User: The target is a bacterial 4Fe-4S binding protein.

Target sequence: MYPIVAPAIKIDQQRCLVPFACKRCLQICPTAVFNVHETKMVRMEETDKYEAGTYRLRVAFRDKCSACMRCVEVCPENALTVIPASAVAS

Starting minibinder: PHYMLSLKPAKELFEIKAEGMREHPEDPEYKENFKIFAENTIREFRKYYGEKDAQELKDYYKKLLNQ

Predicted structure:
């Protein structure tokens, strides 16, 4: 009866500037839904993972999210919003 | 082009997970988080980039577990 619906996860990219420096959601998520993607792939000279705009936080495995809210609670920049699947479906 | 996750940042993320595991040896959730992430990432690499890159990540995961 239930449709297959995953939680909605929003990342405010203006607040989450340097995910490699923070690391908190990347380390705490019990189902490991987050990774990063490289936004300056053509530059090789002194690639600095701590420079804003080089890597952006990304939701890679949204279907594994349990909506536990740990990432929201731990984020020091308040960049994350998680909407449980039950609220998305309604 | 497919901008999911290239090999270099994938290895760096594995290092971050291993760091969390080593800093919190009393909390098995950190080791489990690393295992889950590694399995998912290796599977995606095998699917989209091929066995060579997937095996390199698998070897790196095992290396980090043994540190």
């Amino acid at each position: 009866m239930y449709p297959i619906v995953a939680p909605a996860i929003k990342i405010d990219q203006q607040r989450c500037l340097v995910p490699f420096a923070c690391k908190r959601c990347l380390q705490i998520c019990p189902t490991a839904v987050f990774n990063v993607h490289e936004t300056k792939m053509v530059r090789m000279e002194e690639t600095d993972k701590y420079e804003a705009g080089t890597y952006r936080l990304r939701v890679a495995f949204r279907d594994k999210c349990s909506a536990c809210m740990r990432c929201v609670e731990v984020c020091p920049e308040n960049a994350l919003t998680v909407i449980p699947a039950s609220a998305v479906a309604s | 082009p497919h901008y999911m996750l290239s090999l270099k940042p994938a290895k760096e993320l594995f290092e971050i997970k291993a760091e969390g595991m080593r800093e919190h040896p009393e909390d098995p959730e950190y080791k489990e988080n690393f295992k889950i992430f590694a399995e998912n990432t290796i599977r995606e690499f095998r699917k989209y980039y091929g066995e060579k890159d997937a095996q390199e990540l698998k070897d790196y995961y095992k290396k980090l577990l043994n540190q």

Reply: Every structure here, and every gain, loss or lack of change, is a computational estimate rather than a measurement.

User: The first design makes the binder swaps Leu5Gln and Phe37Leu. Leu5, in a loop, touches target Asn35 and Val36, while Phe37, in helix 2, touches target Ala32 and Asn35. What happens?

Reply: Predicted binding is reduced, and the binder cannot be placed reliably. Lost nonpolar contact may be responsible, but neither swap can be singled out.

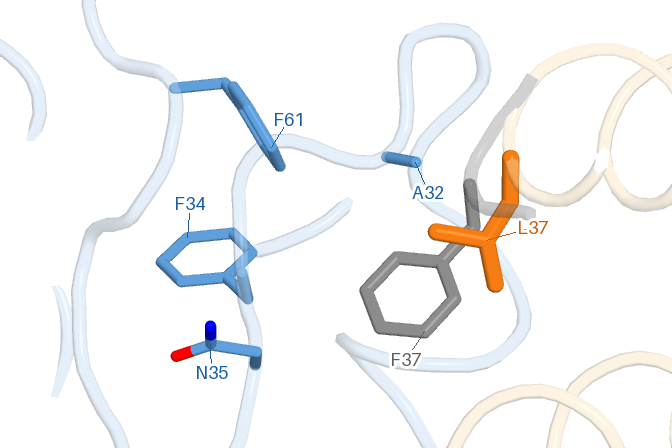
Phe37Leu is shown near target Ala32, Phe34, Asn35 and Phe61, with the old side chain gray, the new one orange and target residues blue. Dashes in these pictures mark polar contacts in a single prediction; only those that persist from model to model count as bonds in the text.

User: Back on the starting binder, what about Ile16Thr with Phe37Met? Ile16, in helix 1, lies against target Phe20, Lys23 and Gln27, and its backbone hydrogen-bonds to that glutamine.

Reply: The modelled interface deteriorates, leaving no trustworthy pose. Small, polar threonine may cover target Phe20 poorly, though the methionine could also contribute.

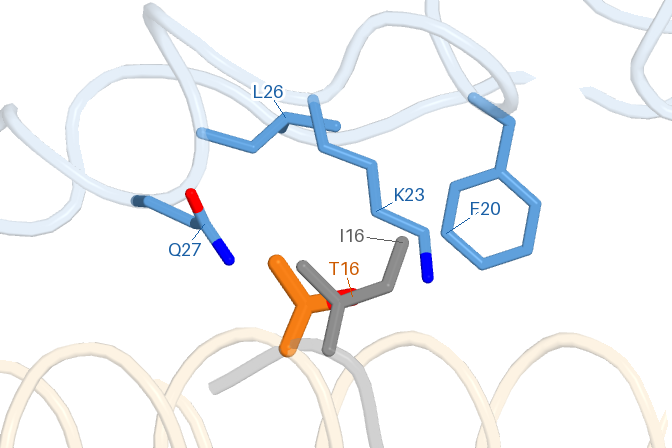
Ile16Thr appears with target Phe20, Lys23, Leu26 and Gln27.

User: And Met4Ser with Glu29Gln? Loop residue Met4 grazes target His37 and Arg58, and Glu29, in helix 2, forms a salt bridge with target Arg70.

Reply: Predicted binding is essentially unchanged. Ser4 hydrogen-bonds to target His37 and Arg58, while Gln29 touches target Pro30 and hydrogen-bonds to Arg70. These contacts may simply offset the lost salt bridge. Neither swap is kept.

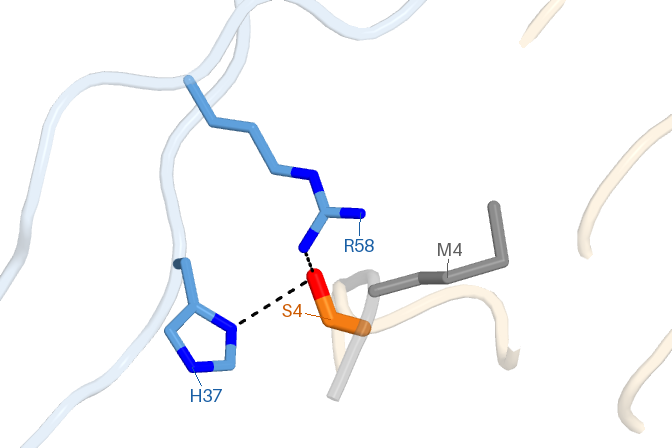
Met4Ser is drawn beside target His37 and Arg58.

User: How do Pro9Ala and Arg22His fare together? Both are in helix 1, where Pro9 rests on target Tyr55 and Arg22 has no lasting target contact.

Reply: They leave predicted binding about the same, so the start remains the running best. The pose shifts, and Ala9 meets target Phe20 and Tyr55. New hydrogen bonds to the target backbone may balance the loss of salt bridges to target Lys23 and Arg70.

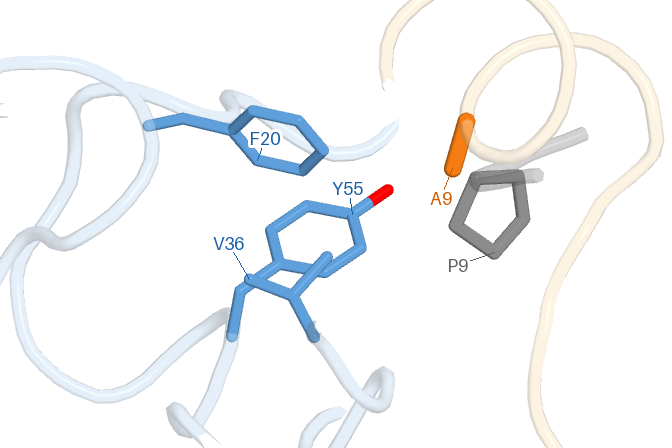
Pro9Ala is shown with target Phe20, Val36 and Tyr55.

User: Next come Ile16Lys and Tyr30Val. Ile16 sits against target Phe20, Lys23 and Gln27, and Tyr30, in helix 2, touches the same glutamine.

Reply: This pair reduces predicted binding, and the pose is uncertain. Lys16 might be repelled by target Lys23, and valine lacks tyrosine's reach, but their effects cannot be separated.

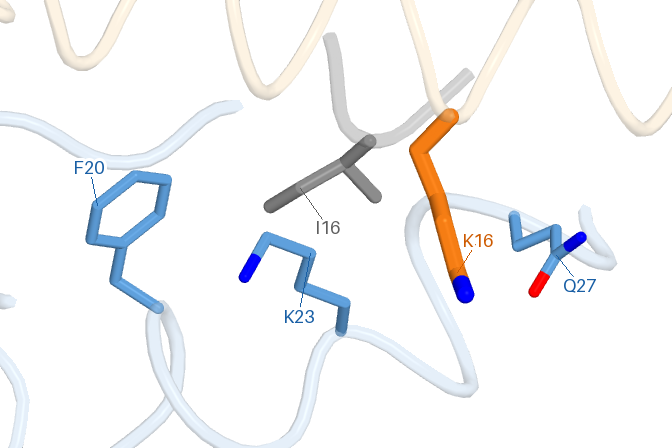
Ile16Lys appears beside target Phe20, Lys23 and Gln27.

User: What of Leu13Gly and Thr41Arg? Leu13, in helix 1, contacts target Phe20, Leu26, Asn35 and Val36. Thr41, in helix 2, just brushes target Phe61.

Reply: Predicted binding is reduced, with no dependable placement. Glycine removes a hydrophobic side chain and tends to destabilize helices, making it a plausible cause, although the arginine may matter too.

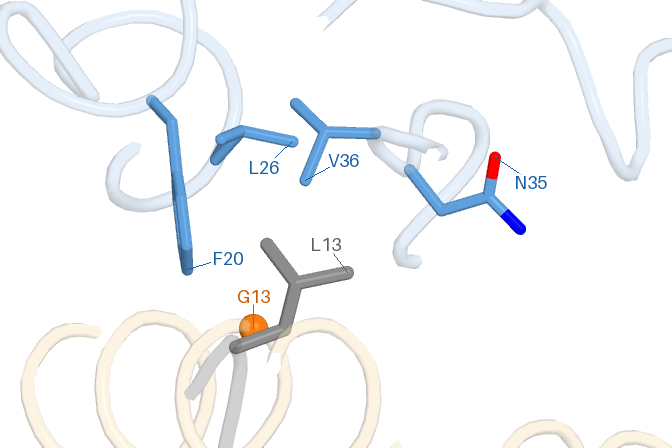
Leu13Gly is drawn among target Phe20, Leu26, Asn35 and Val36.

User: Another design pairs Lys17Arg with Glu29Asn. Lys17, in helix 1, touches target Leu26 and hydrogen-bonds to its backbone. Glu29 has the salt bridge to target Arg70.

Reply: The modelled interface improves, and this becomes the running best. Arg17 hydrogen-bonds to the backbone of both target Leu26 and Phe34, probably because its broad guanidinium group can bridge carbonyls. Asn29 rests on target Pro30 without the salt bridge, and binder Asn33 gains a hydrogen bond to the target Leu26 backbone. Either swap could supply the benefit.

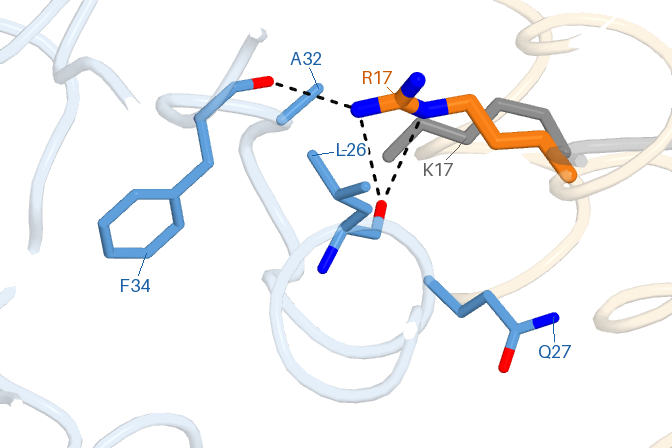
Lys17Arg is shown with target Leu26, Gln27, Ala32 and Phe34.

User: On that background, binder Leu5 touches target Val36 and Tyr55. What does Leu5Met do?

Reply: Predicted binding holds steady, and leucine stays. Met5 only skims target Asn35 and Val36, suggesting that a looser nonpolar fit is tolerated here.

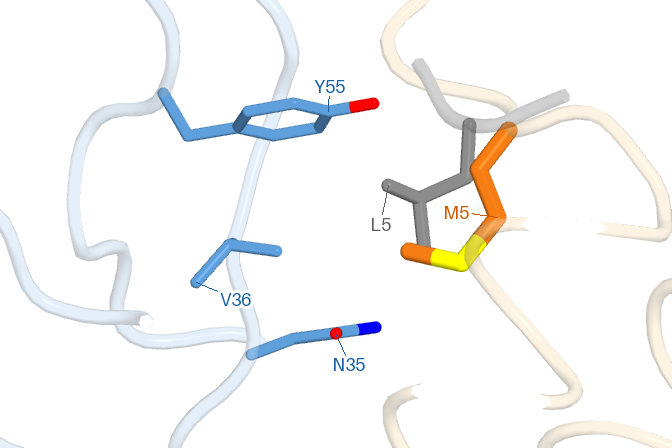
Leu5Met appears near target Asn35, Val36 and Tyr55.

User: What about Arg17Met and Asn29Phe? Arg17 bonds to the target backbone at Leu26 and Phe34, and Asn29 touches target Pro30.

Reply: The modelled interface deteriorates. Met17 lies against target Leu26 and Gln27, and Phe29 against target Ile28 and Pro30. The arginine's hydrogen bonds disappear, as does the one from binder Asn33 to target Leu26, and the added packing apparently does not compensate.

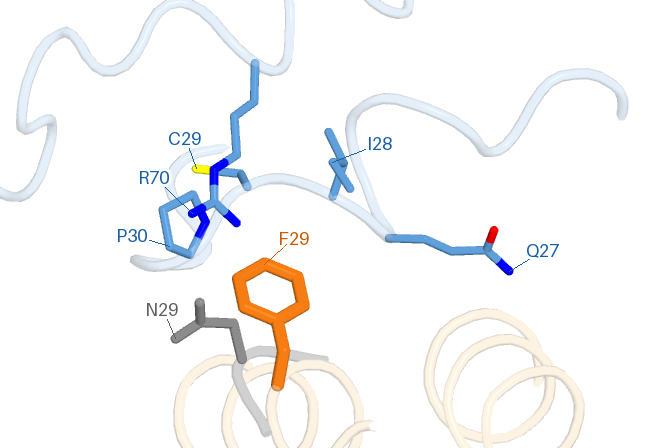
Asn29Phe is drawn with target Ile28, Pro30 and Arg70.

User: And Lys8Ser with Leu13Met, both in helix 1? Lys8 has no consistent partner, and Leu13 now touches only target Phe20.

Reply: Predicted binding is improved, and both swaps join the running best. Met13 reaches target Phe20, Leu26 and Val36, while Ser8 has no stable contact. Flexible methionine may fit this hydrophobic patch better, though removing the lysine could also help.

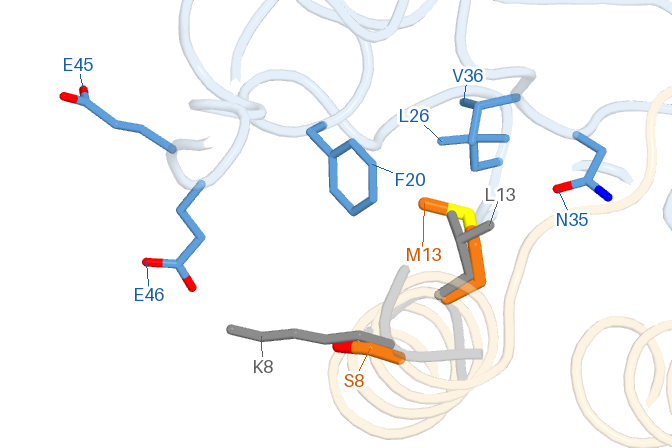
Leu13Met and Lys8Ser are shown with target Phe20, Leu26, Val36, Glu45 and Glu46.

User: What does Pro9Ala do alone, with the proline resting on target Tyr55?

Reply: Predicted binding is effectively unchanged, and proline stays. Ala9 makes only glancing contact with target Lys49 and Tyr55, and binder Leu5 loses that tyrosine. This packing seems dispensable in the current design.

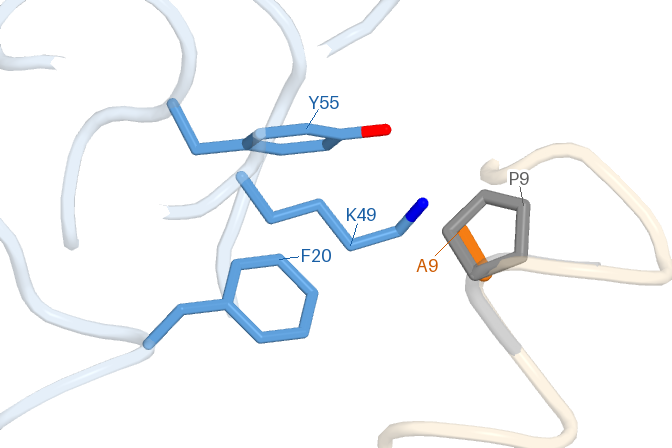
Pro9Ala appears beside target Phe20, Lys49 and Tyr55.

User: How about Leu5Asn and Tyr30Glu? Leu5 contacts target Val36 and Tyr55, and Tyr30 contacts target Gln27 and Ile28.

Reply: Predicted binding is greatly reduced, and no reliable pose emerges. Both swaps put strongly polar groups beside nonpolar target side chains, which may explain the drop.

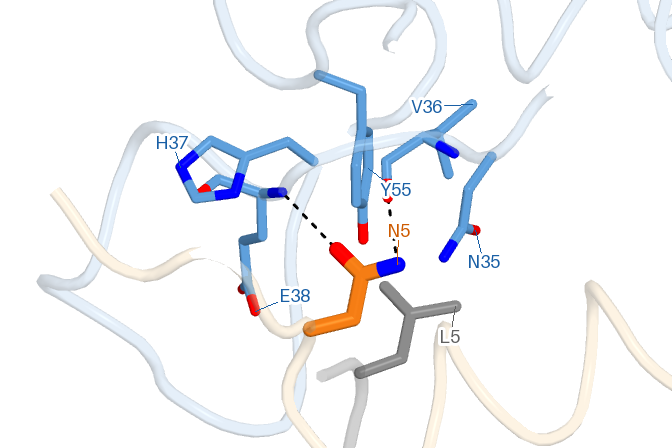
Leu5Asn is drawn near target Asn35, Val36, His37 and Tyr55.

User: And Arg22His by itself? Binder Arg22 still has no persistent contact with the target.

Reply: The modelled interface deteriorates sharply, although this swap is neutral alongside Pro9Ala in the starting binder. His22 has no stable partner either, and binder Asn33 loses contact with target Ala32. The contacts do not explain so large an effect.

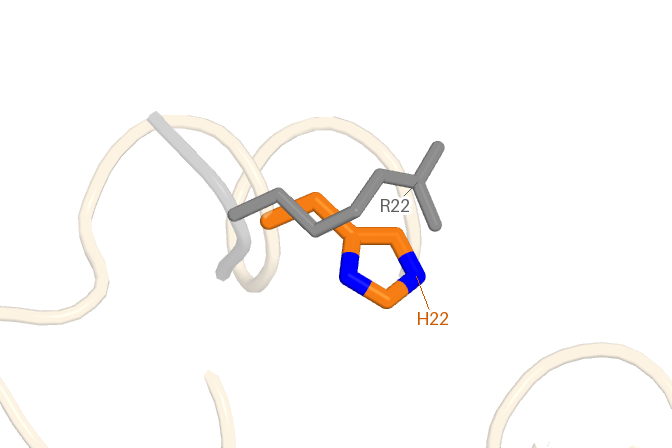
Arg22His is shown with no target residue close enough to draw.

User: Next are Leu5Asp and Arg17Ala. Leu5 lies against target Val36 and Tyr55, and Arg17 bonds to the target backbone at Leu26 and Phe34.

Reply: There is a large reduction in predicted binding. Neither new residue keeps a steady hold on the target. Losing hydrophobic packing and backbone hydrogen bonds together is the likely cause.

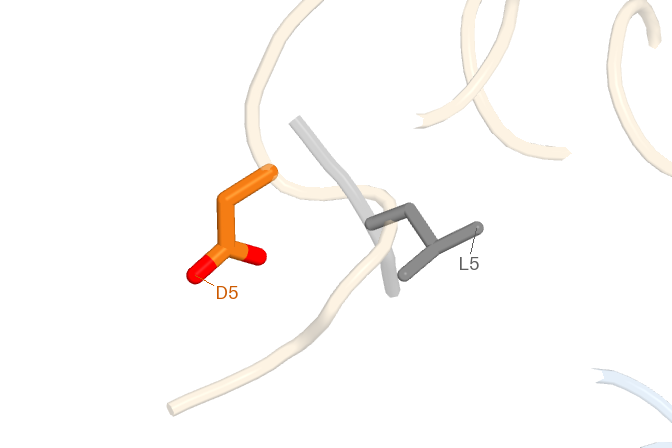
Leu5Asp is shown with the old binder laid onto the new pose and no target residue near enough to draw.

User: What happens with Asp27Glu? This binder loop residue has no regular target contact.

Reply: Predicted binding stays about level, so the swap is not kept. The longer Glu27 touches target Pro30 and forms a salt bridge with target Arg70. However, the pose shifts and binder Met13 loses target Val36, among other changes, so gains and losses may cancel.

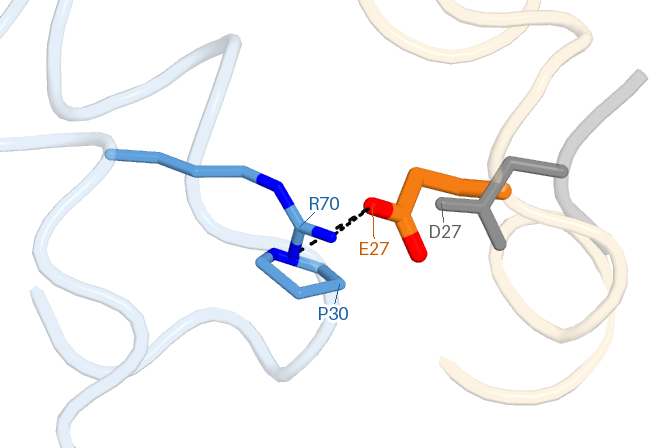
Asp27Glu appears with target Pro30 and Arg70, the old binder laid onto the new pose.

User: And Glu19Ser with Phe37Lys? Glu19, in helix 1, forms a salt bridge with target Lys23, and Phe37 touches target Asn35.

Reply: Predicted binding is about unchanged, and the running best stands. Ser19 touches target Gln27, while Lys37 lies against target Ala32 and Phe61, perhaps through its aliphatic stem. Neither the salt bridge nor the binder's aromatic ring appears essential.

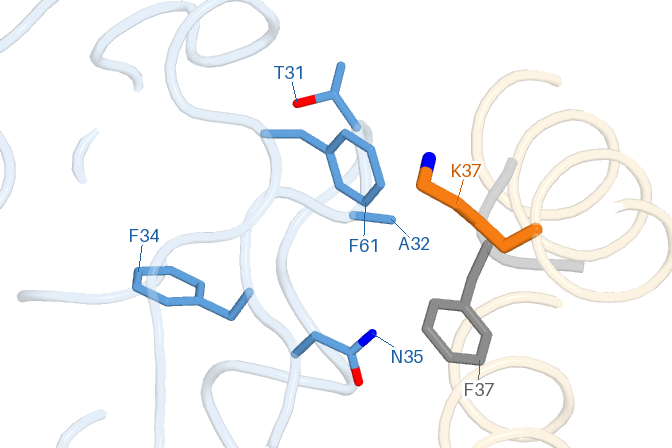
Phe37Lys is drawn beside target Ala32, Asn35 and Phe61.

User: What does Glu32Val do? Glu32, in helix 2, only grazes target Pro30.

Reply: It improves predicted binding and enters the running best. Val32 has no lasting target contact, so the effect looks indirect. Binder Leu5 gains target His37, binder Pro9 gains target Phe20, and binder Ser8 hydrogen-bonds to target Lys49, while the salt bridge to target Lys23 is lost. The same gains appear in the two preceding neutral designs, so contacts alone do not explain the result.

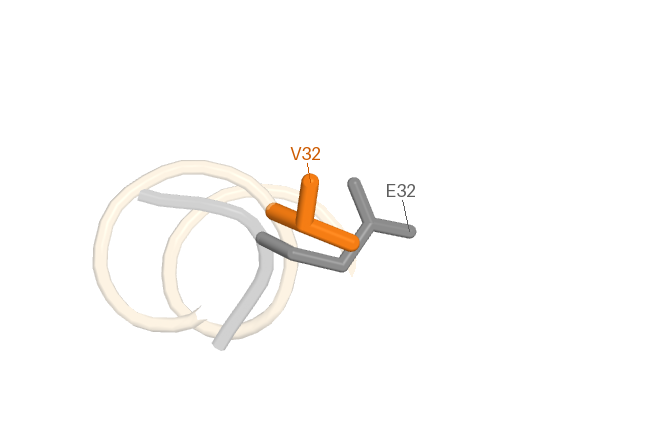
Glu32Val is shown with the old binder laid onto the new pose and no target residue within drawing range.

User: Binder Pro9 now touches target Phe20 and Tyr55. How does Pro9Ala fare here?

Reply: Predicted binding is reduced. Ala9 still touches both rings, but binder Leu5 loses target His37. Since the swap is neutral in earlier designs, proline may help position the nearby loop in this particular background.

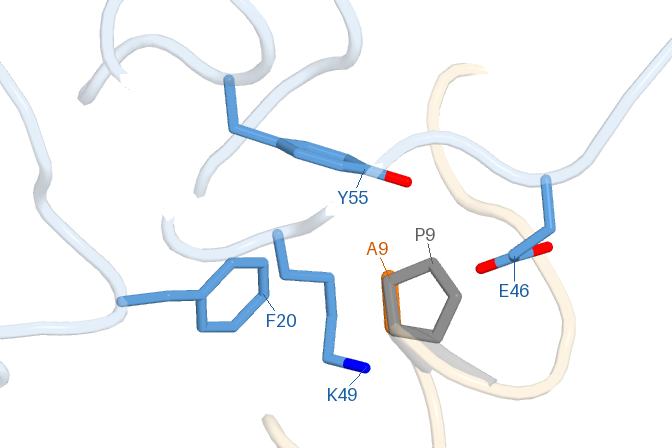
Pro9Ala appears with target Phe20, Glu46, Lys49 and Tyr55.

User: Which design is best overall?

Reply: It is the one carrying Lys8Ser, Leu13Met, Lys17Arg, Glu29Asn and Glu32Val. Predicted binding is greatly improved over the start, and the interface is modelled with confidence.

Final sequence: PHYMLSLSPAKEMFEIRAEGMREHPEDPNYKVNFKIFAENTIREFRKYYGEKDAQELKDYYKKLLNQ

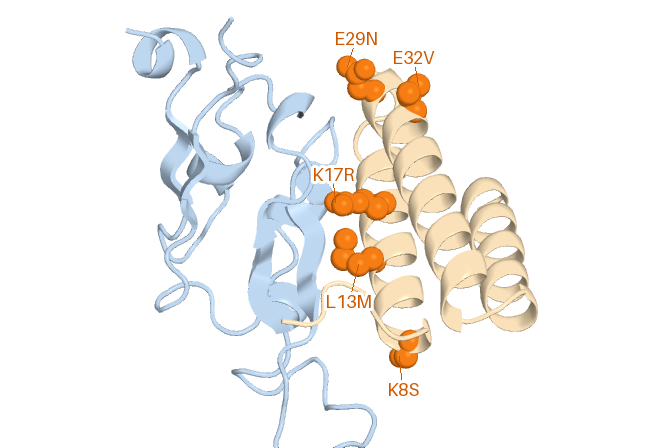
The whole final complex shows the target in pale blue and the binder in pale orange, with side chains that differ from the start as orange spheres.

User: What does this target want from a binder?

Reply: The predictions favor a nonpolar face on helix 1, with binder Pro9, Met13 and Ile16 around target Phe20, and the methionine extending to target Leu26 and Val36. They also favor a hydrophobic residue at binder position 5, where leucine meets target Val36, His37 and Tyr55.

Exposed target backbone appears to call for hydrogen-bond donors. Binder Arg17 bonds to target Leu26 and Phe34, binder Tyr30 to target Ile28, and binder Asn33 to target Pro30. Salt bridges to target Lys23 and Arg70 seem optional. Away from direct contact, the predictions favor binder Val32 and Arg22, for unclear reasons.

They disfavor designs with polar residues at binder positions 5 or 16, glycine at 13, nonpolar residues at 17, or valine or glutamate at 30. Each of those comes paired with another swap, so its individual cost remains an inference.